Interviewer: The target is a Streptomyces DNA primase/polymerase bifunctional N-terminal domain-containing protein.

Target sequence: MVGLEWMPPPGTVWAVEAGEYWDAVRVDRSLGLLALKELGDSAGPVIQDPWGKILYFLVPPGSTRDWDVEHTVPCGPSHYVGVPPLEAEEHSLHWVIPPGRGRGCTRPADLRRELLCVIRPRAVVPGGPTGTRAHEGGSLERAH

Starting binder: SIERKKTQALVYNTMMALQESKISDKIKKKYFKQLRKMQQDLKTADAKEIKKIKKEAEKIMDYVLAN

This is the structural model for those sequences.
């Protein structure tokens, strides 16, 4: 059984300063749920505030130092995140994905990628930077 | 136990209100240090200490709401 110093006991919510055990990325619930769906099994712990309509994705400590994703708020040192107890119900602050058994924080690169996809849903340029891309006839070529 | 949980909620709400306030970072840092100690102490505080913490947190909340 794993005791977490930052996890409140039942019936209690704690304000926990980010930076030591994890950082967090705060995002509007609608965008956050879309990103969460795309992350699938790659998602780490996620807190929801149903009244504020906010999700918090837990990420490794220090991960938000250079975080620049629009429409999100990086929560690192000096920022406090409300942490619900494990049993909290969905009508109040609660875990969408609780911490536990081998579930680590969401990887910052994965979270950034999926958030950008839902915020800026533009097509990726075909052919990537592999250098071995097959050329197909009929593809639209950018004129200069 | 009920008074402990009510005081824990007060300390939590005070910390979140302080974070959202326009109070200077220097003053926020001072009060966060006190509030973190209160949050920790409430884990094991007896009834007399819970009452002391409640009064101290109420003073901080009053200050935060006035500024």
């Amino acid at each position: 059984m794993v005791g977490l110093e930052w996890m409140p006991p039942p019936g209690t919510v704690w304000a926990v300063e980010a930076g030591e055990y994890w950082d967090a990325v705060r995002v509007d619930r609608s965008l956050g749920l879309l990103a969460l769906k795309e992350l699938g099994d790659s998602a780490g712990p996620v807190i929801q505030d149903p009244w504020g309509k906010i999700l918090y994705f837990l990420v490794p400590p220090g991960s938000t130092r250079d975080w620049d994703v629009e429409h999100t708020v990086p929560c690192g040192p000096s920022h406090y995140v409300g942490v619900p107890p494990l049993e909290a119900e969905e009508h109040s602050l609660h875990w969408v994905i609780p911490p536990g058994r081998g579930r680590g924080c969401t990887r910052p690169a994965d979270l950034r990628r999926e958030l950008l996809c839902v915020i800026r849903p533009r097509a990726v340029v075909p052919g990537g930077p592999t250098g071995t891309r097959a050329h197909e006839g009929g593809s639209l070529e950018r004129a200069h | 136990s009920i008074e402990r949980k009510k005081t824990q909620a007060l300390v939590y709400n005070t910390m979140m209100a302080l974070q959202e306030s326009k109070i200077s970072d220097k003053i926020k840092k001072k009060y966060f240090k006190q509030l973190r100690k209160m949050q920790q102490d409430l884990k094991t505080a007896d009834a007399k200490e819970i009452k002391k913490i409640k009064k101290e947190a109420e003073k901080i909340m009053d200050y935060v709401l006035a500024n």

Designer: All structures and binding effects here are computed predictions, not measurements.

Interviewer: Should I expect changing the binder's Tyr12 to Lys and Glu20 to Lys to boost binding?

Designer: No, expect a steep decline, with no reliable binding pose. Tyr12, on helix 1, rests against target Val13, Trp14, Ala15 and Gly82, while Glu20 only grazes target Arg26. That largely nonpolar patch probably suits a ring better than a charge. The starting binder remains the best design so far.

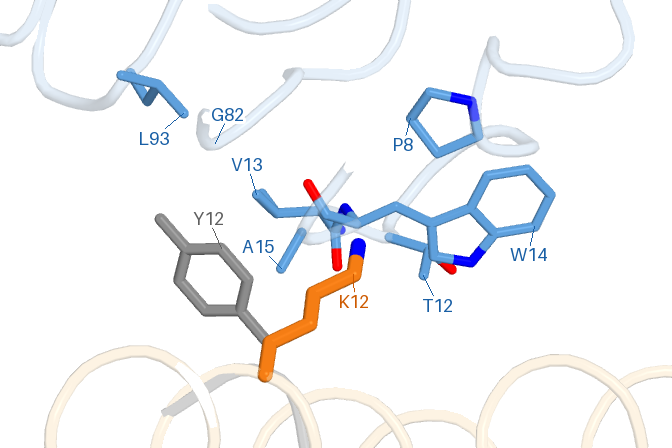
Tyr12 (gray) to Lys (orange), overlaid on the earlier pose, with target residues including Val13, Trp14 and Ala15 in blue. In every panel, a dashed line is a polar contact in that particular model; the text counts only contacts that most of the models share.

Interviewer: Does the variant with Lys5 to Ile, Met16 to Thr and Gln19 to Trp retain less affinity?

Designer: Yes, far less is predicted, and no convincing complex forms. Lys5 and Met16 make little contact, but Gln19 hydrogen-bonds to the backbone of target Tyr80. Bulky tryptophan may be unable to reproduce that bond.

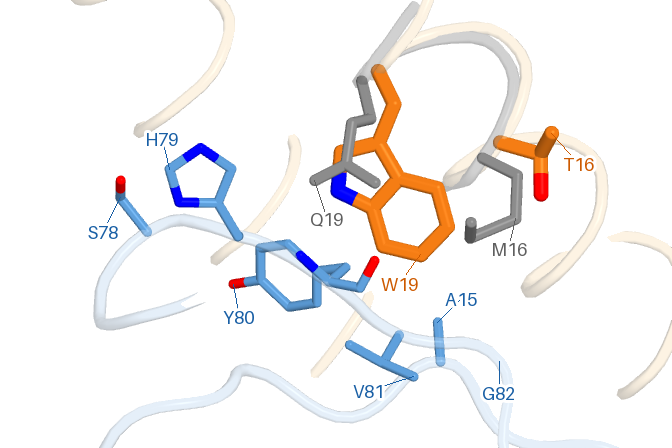
Gln19 to Trp and Met16 to Thr, overlaid near target Ala15, His79 and Tyr80.

Interviewer: With Met15 to Gln, Met16 to Arg and Lys43 to Gln, would you call the binder stronger or weaker?

Designer: Much weaker in the prediction, with its placement uncertain. Met15 lies against target Ala15 and Tyr80, which Met16 also brushes, and Lys43 meets target Trp14. Polar replacements for the methionines plausibly spoil a hydrophobic contact.

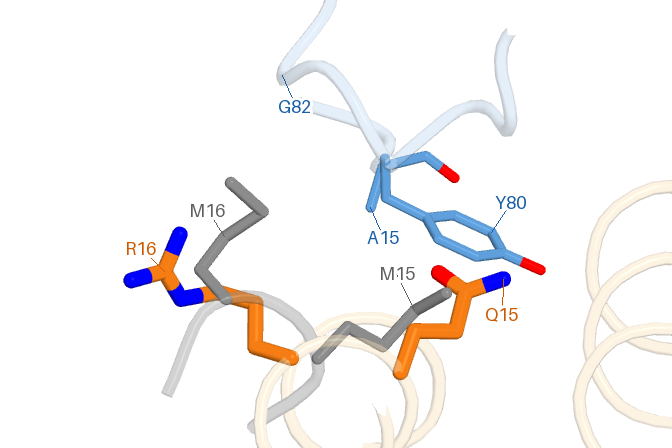
Met15 to Gln and Met16 to Arg, with target Ala15, Tyr80 and Gly82.

Interviewer: Predict the consequence of Met15 to Tyr and Phe32 to Leu for target engagement.

Designer: Probably far weaker engagement, without a settled pose. Met15 and, from helix 2, Phe32 both touch target Tyr80. A rigid tyrosine may crowd that ring, while leucine may cover it less well.

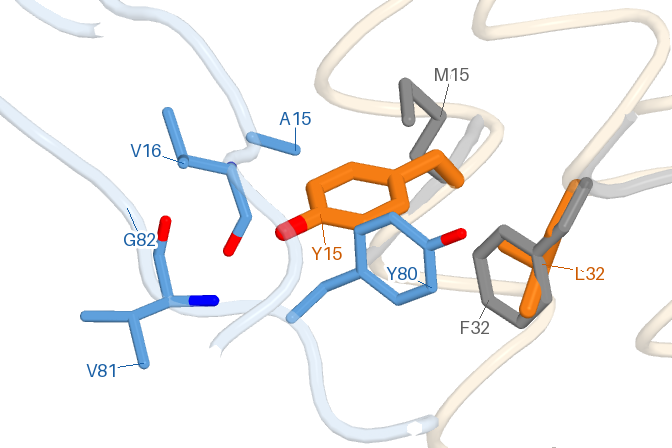
Met15 to Tyr and Phe32 to Leu, overlaid near target Ala15 and Tyr80.

Interviewer: Would Lys5 to Trp with Gln8 to Ile be a stronger or weaker candidate?

Designer: Much weaker, the prediction suggests. Ile8 still touches target Thr12 but loses glutamine's hydrogen bond to it. Trp5 gains a bond to the backbone of target Gly11, and Gln19 gains contact with target His79, so the contacts don't readily explain so large a drop.

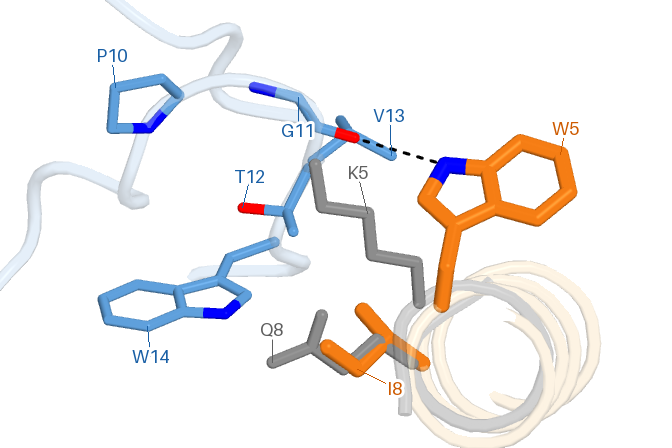
Lys5 to Trp and Gln8 to Ile, with target Gly11 and Thr12.

Interviewer: Would Gln19 to Ile and Phe32 to Lys make the binder better?

Designer: Probably not; it looks far worse and has no dependable fit. Both original residues engage target Tyr80. Isoleucine's side chain cannot hydrogen-bond, and lysine replaces an aromatic surface with a charge; either could be responsible.

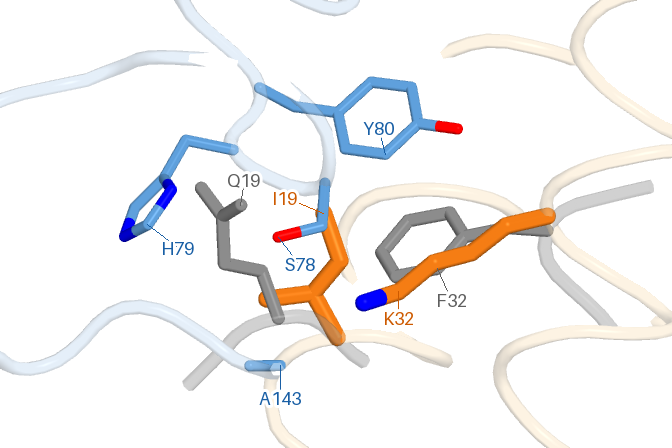
Gln19 to Ile and Phe32 to Lys, with target His79 and Tyr80.

Interviewer: Should I expect Glu20 to Val and Phe32 to Ile to boost binding?

Designer: No, expect a large decline and no clear docking position. Glu20 scarcely reaches target Arg26, so I suspect the loss of Phe32's ring against target Tyr80, though the pair doesn't isolate it.

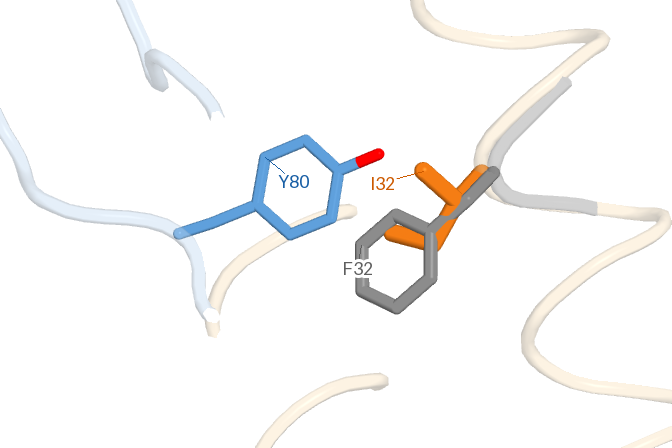
Phe32 to Ile, overlaid near target Tyr80.

Interviewer: Does the variant with Gln8 to Asp and Gln19 to Phe retain less affinity?

Designer: Yes, its predicted affinity is far lower and its pose unresolved. The glutamines hydrogen-bond to target Thr12 and Tyr80, respectively. Aspartate may be too short for the first bond, and phenylalanine has no polar group for the second.

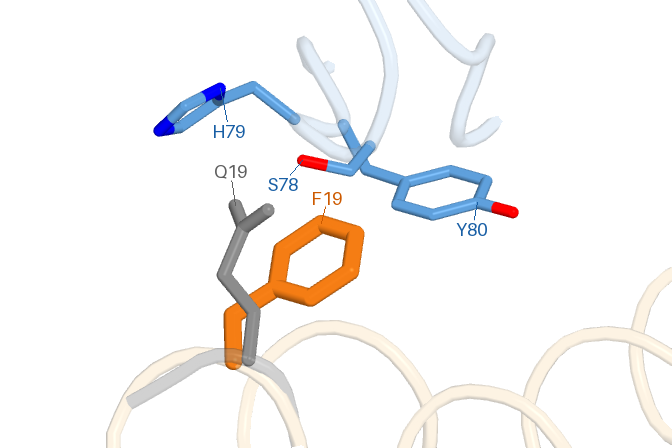
Gln19 to Phe, overlaid near target Ser78, His79 and Tyr80.

Interviewer: With Gln19 to Asn and Phe32 to Leu, is the binder stronger or weaker?

Designer: Much weaker, as modelled, with no trustworthy arrangement. Asparagine keeps the amide but is one carbon shorter, and leucine stays hydrophobic but lacks the ring. Contact with target Tyr80 seems to depend on reach and shape as well as chemistry.

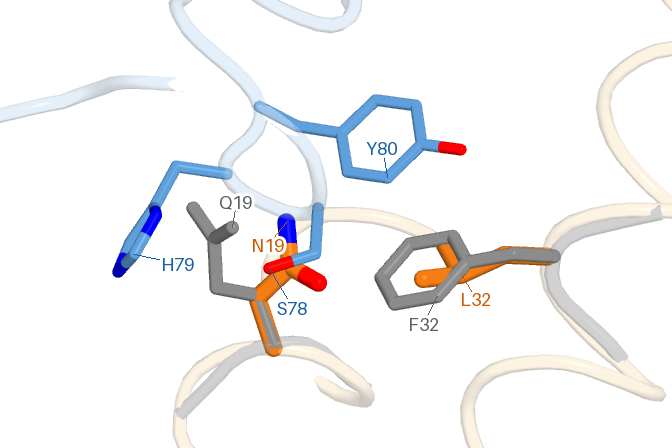
Gln19 to Asn and Phe32 to Leu, overlaid near target His79 and Tyr80.

Interviewer: What do you predict for Gln19 to Leu and Arg36 to Gln?

Designer: Probably much weaker engagement, with no well-defined complex. Gln19 and Arg36 each lean on target Tyr80 and hydrogen-bond to it. Leucine's side chain cannot make such a bond, and glutamine may lack arginine's reach.

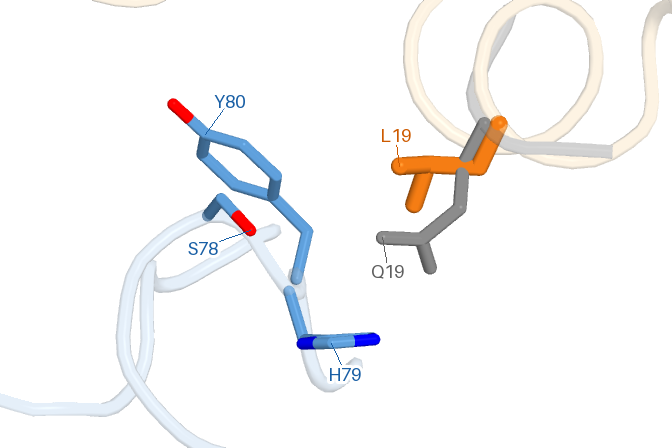
Gln19 to Leu, overlaid near target Ser78, His79 and Tyr80.

Interviewer: Would Lys5 to Arg, Tyr12 to Leu and Lys43 to Thr give a stronger or weaker candidate?

Designer: Neither; predicted binding seems about equivalent. Leu12 keeps target Val13 and Ala15 but loses Trp14 and Gly82, while Thr43 only skims target Pro9 and Trp14. Arg5 adds a hydrogen bond to the backbone of target Gly11, which may compensate. The starting binder is still the best design so far.

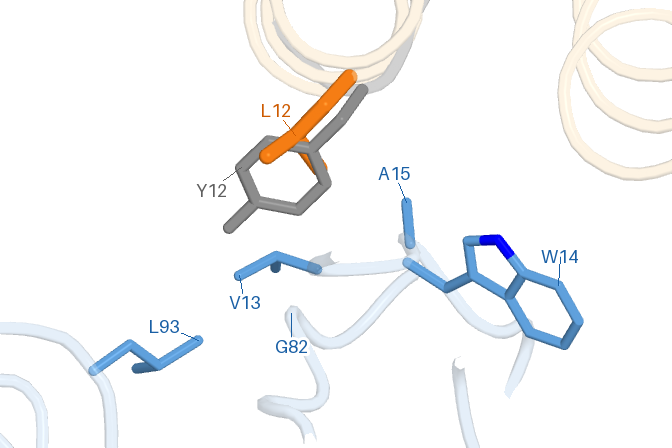
Tyr12 to Leu, with target Val13, Trp14, Ala15 and Gly82.

Interviewer: Would Glu20 to Asp and Gln39 to Met make the binder better?

Designer: Probably not; it looks far worse, with no reliable placement. Glu20 is peripheral, but Gln39 sits against target Trp14 and hydrogen-bonds to the backbone of target Ala15. Methionine is similar in size but lacks the amide, which may be what matters.

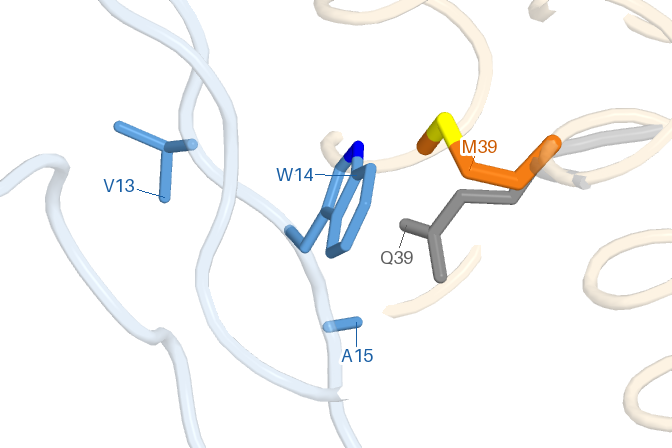
Gln39 to Met, overlaid near target Val13, Trp14 and Ala15.

Interviewer: Should I expect a boost from Lys5 to Asp, Arg36 to His and Gln39 to Phe?

Designer: No, expect a sharp decline and an uncertain pose. Lys5 has no stable contact to lose. Phenylalanine, however, cannot keep Gln39's bond to target Ala15, and histidine may fall short of target Tyr80.

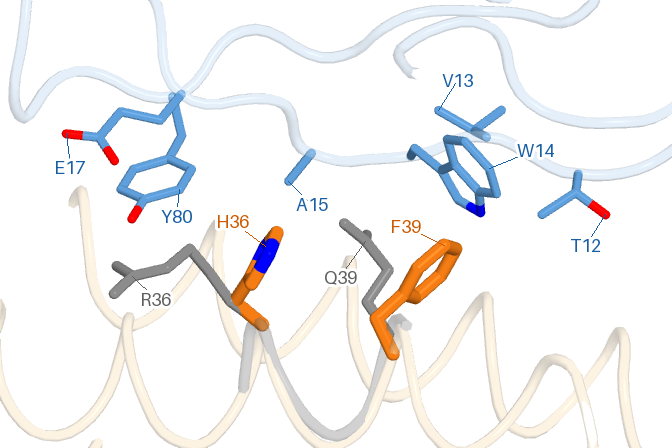
Arg36 to His and Gln39 to Phe, overlaid near target Trp14, Ala15 and Tyr80.

Interviewer: Does the variant with Ser24 to Pro and Gln40 to Arg retain less affinity?

Designer: No, it is predicted to hold more. Neither position touches the target consistently before or after, so contacts don't explain the gain. Proline might stiffen the binder's loop, but its effect can't be separated from arginine's. Both substitutions carry forward into the best design so far.

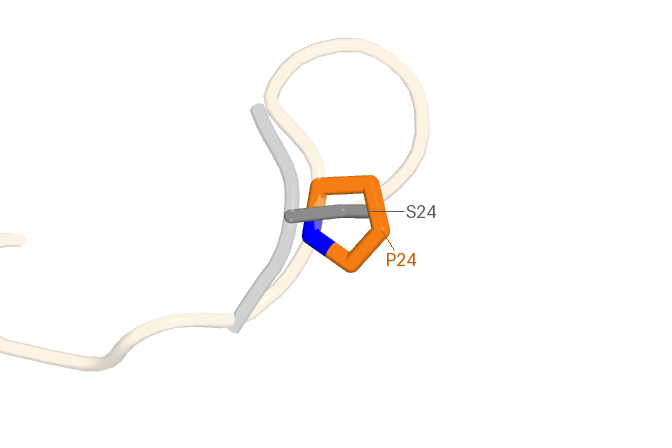
Ser24 to Pro, with no target residue close enough to draw.

Interviewer: If Gln8 to Ser, Arg36 to Glu and Lys43 to Ile are added, is the result stronger or weaker?

Designer: Stronger, by prediction. Ser8 loses the hydrogen bond to target Thr12 and hardly touches it. Glu36 preserves the packing and hydrogen bond with target Tyr80, despite the like charge of nearby target Glu17. Ile43 keeps contact with target Trp14, and binder Arg40 now joins it there and bonds to the backbone of target Glu5. Better coverage of that tryptophan may outweigh the costs, though no single substitution can take the credit. All three are kept.

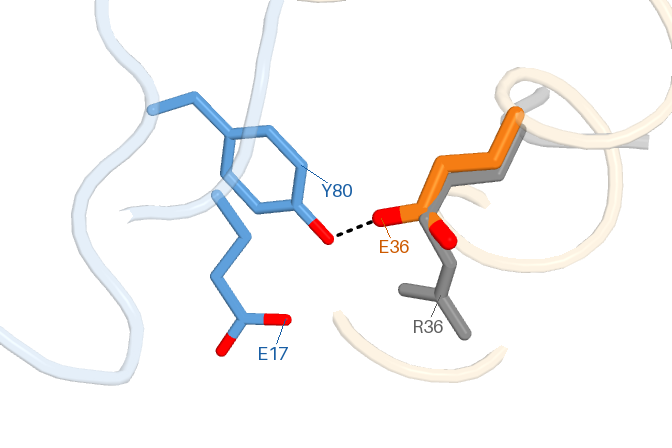
Arg36 to Glu, with target Glu17 and Tyr80.

Interviewer: Predict the consequence of Phe32 to Asn and Gln39 to Met on that design.

Designer: Probably far weaker engagement, with no convincing pose. The pair removes both the ring against target Tyr80 and the amide bonded to target Ala15, plausibly loosening two parts of the interface. Neither is kept.

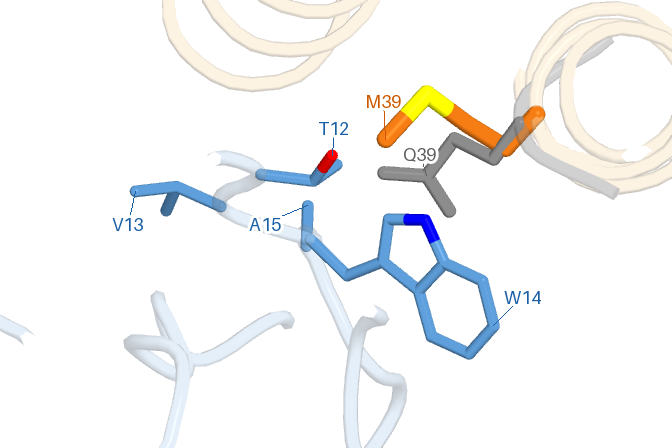
Gln39 to Met, overlaid near target Thr12, Val13, Trp14 and Ala15.

Interviewer: Which design is best overall?

Designer: The one combining Gln8 to Ser, Ser24 to Pro, Arg36 to Glu, Gln40 to Arg and Lys43 to Ile. It is predicted to bind far better than the start, with a confidently modelled interface.

Final sequence: SIERKKTSALVYNTMMALQESKIPDKIKKKYFKQLEKMQRDLITADAKEIKKIKKEAEKIMDYVLAN

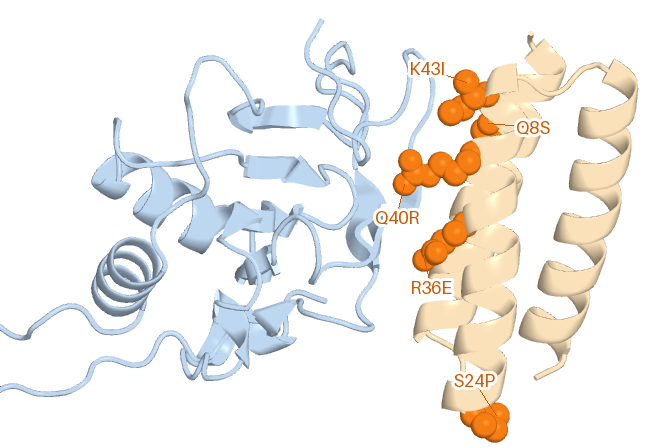
The final complex, with the target pale blue, the binder pale orange and the substituted side chains as orange spheres.

Interviewer: What does this target want from a binder?

Designer: The predictions favor surrounding its Tyr80 and Trp14 while hydrogen-bonding to the nearby backbone. Around target Tyr80, that means hydrophobic Met15, a full-length amide at Gln19, aromatic Phe32 and a hydrogen-bonding side chain at binder position 36, where either charge can serve. Around target Trp14, they favor the binder's Gln39 amide, long Arg40 and nonpolar surface at 43. Binder position 12 suits tyrosine, or perhaps leucine, against target Val13 and Ala15.

They argue against lysine at binder position 12, polar replacements for Met15 and Met16, losing the Phe32 ring, and replacing Gln19 or Gln39, even with similar residues. Because the substitutions come in groups, each of these preferences remains an inference.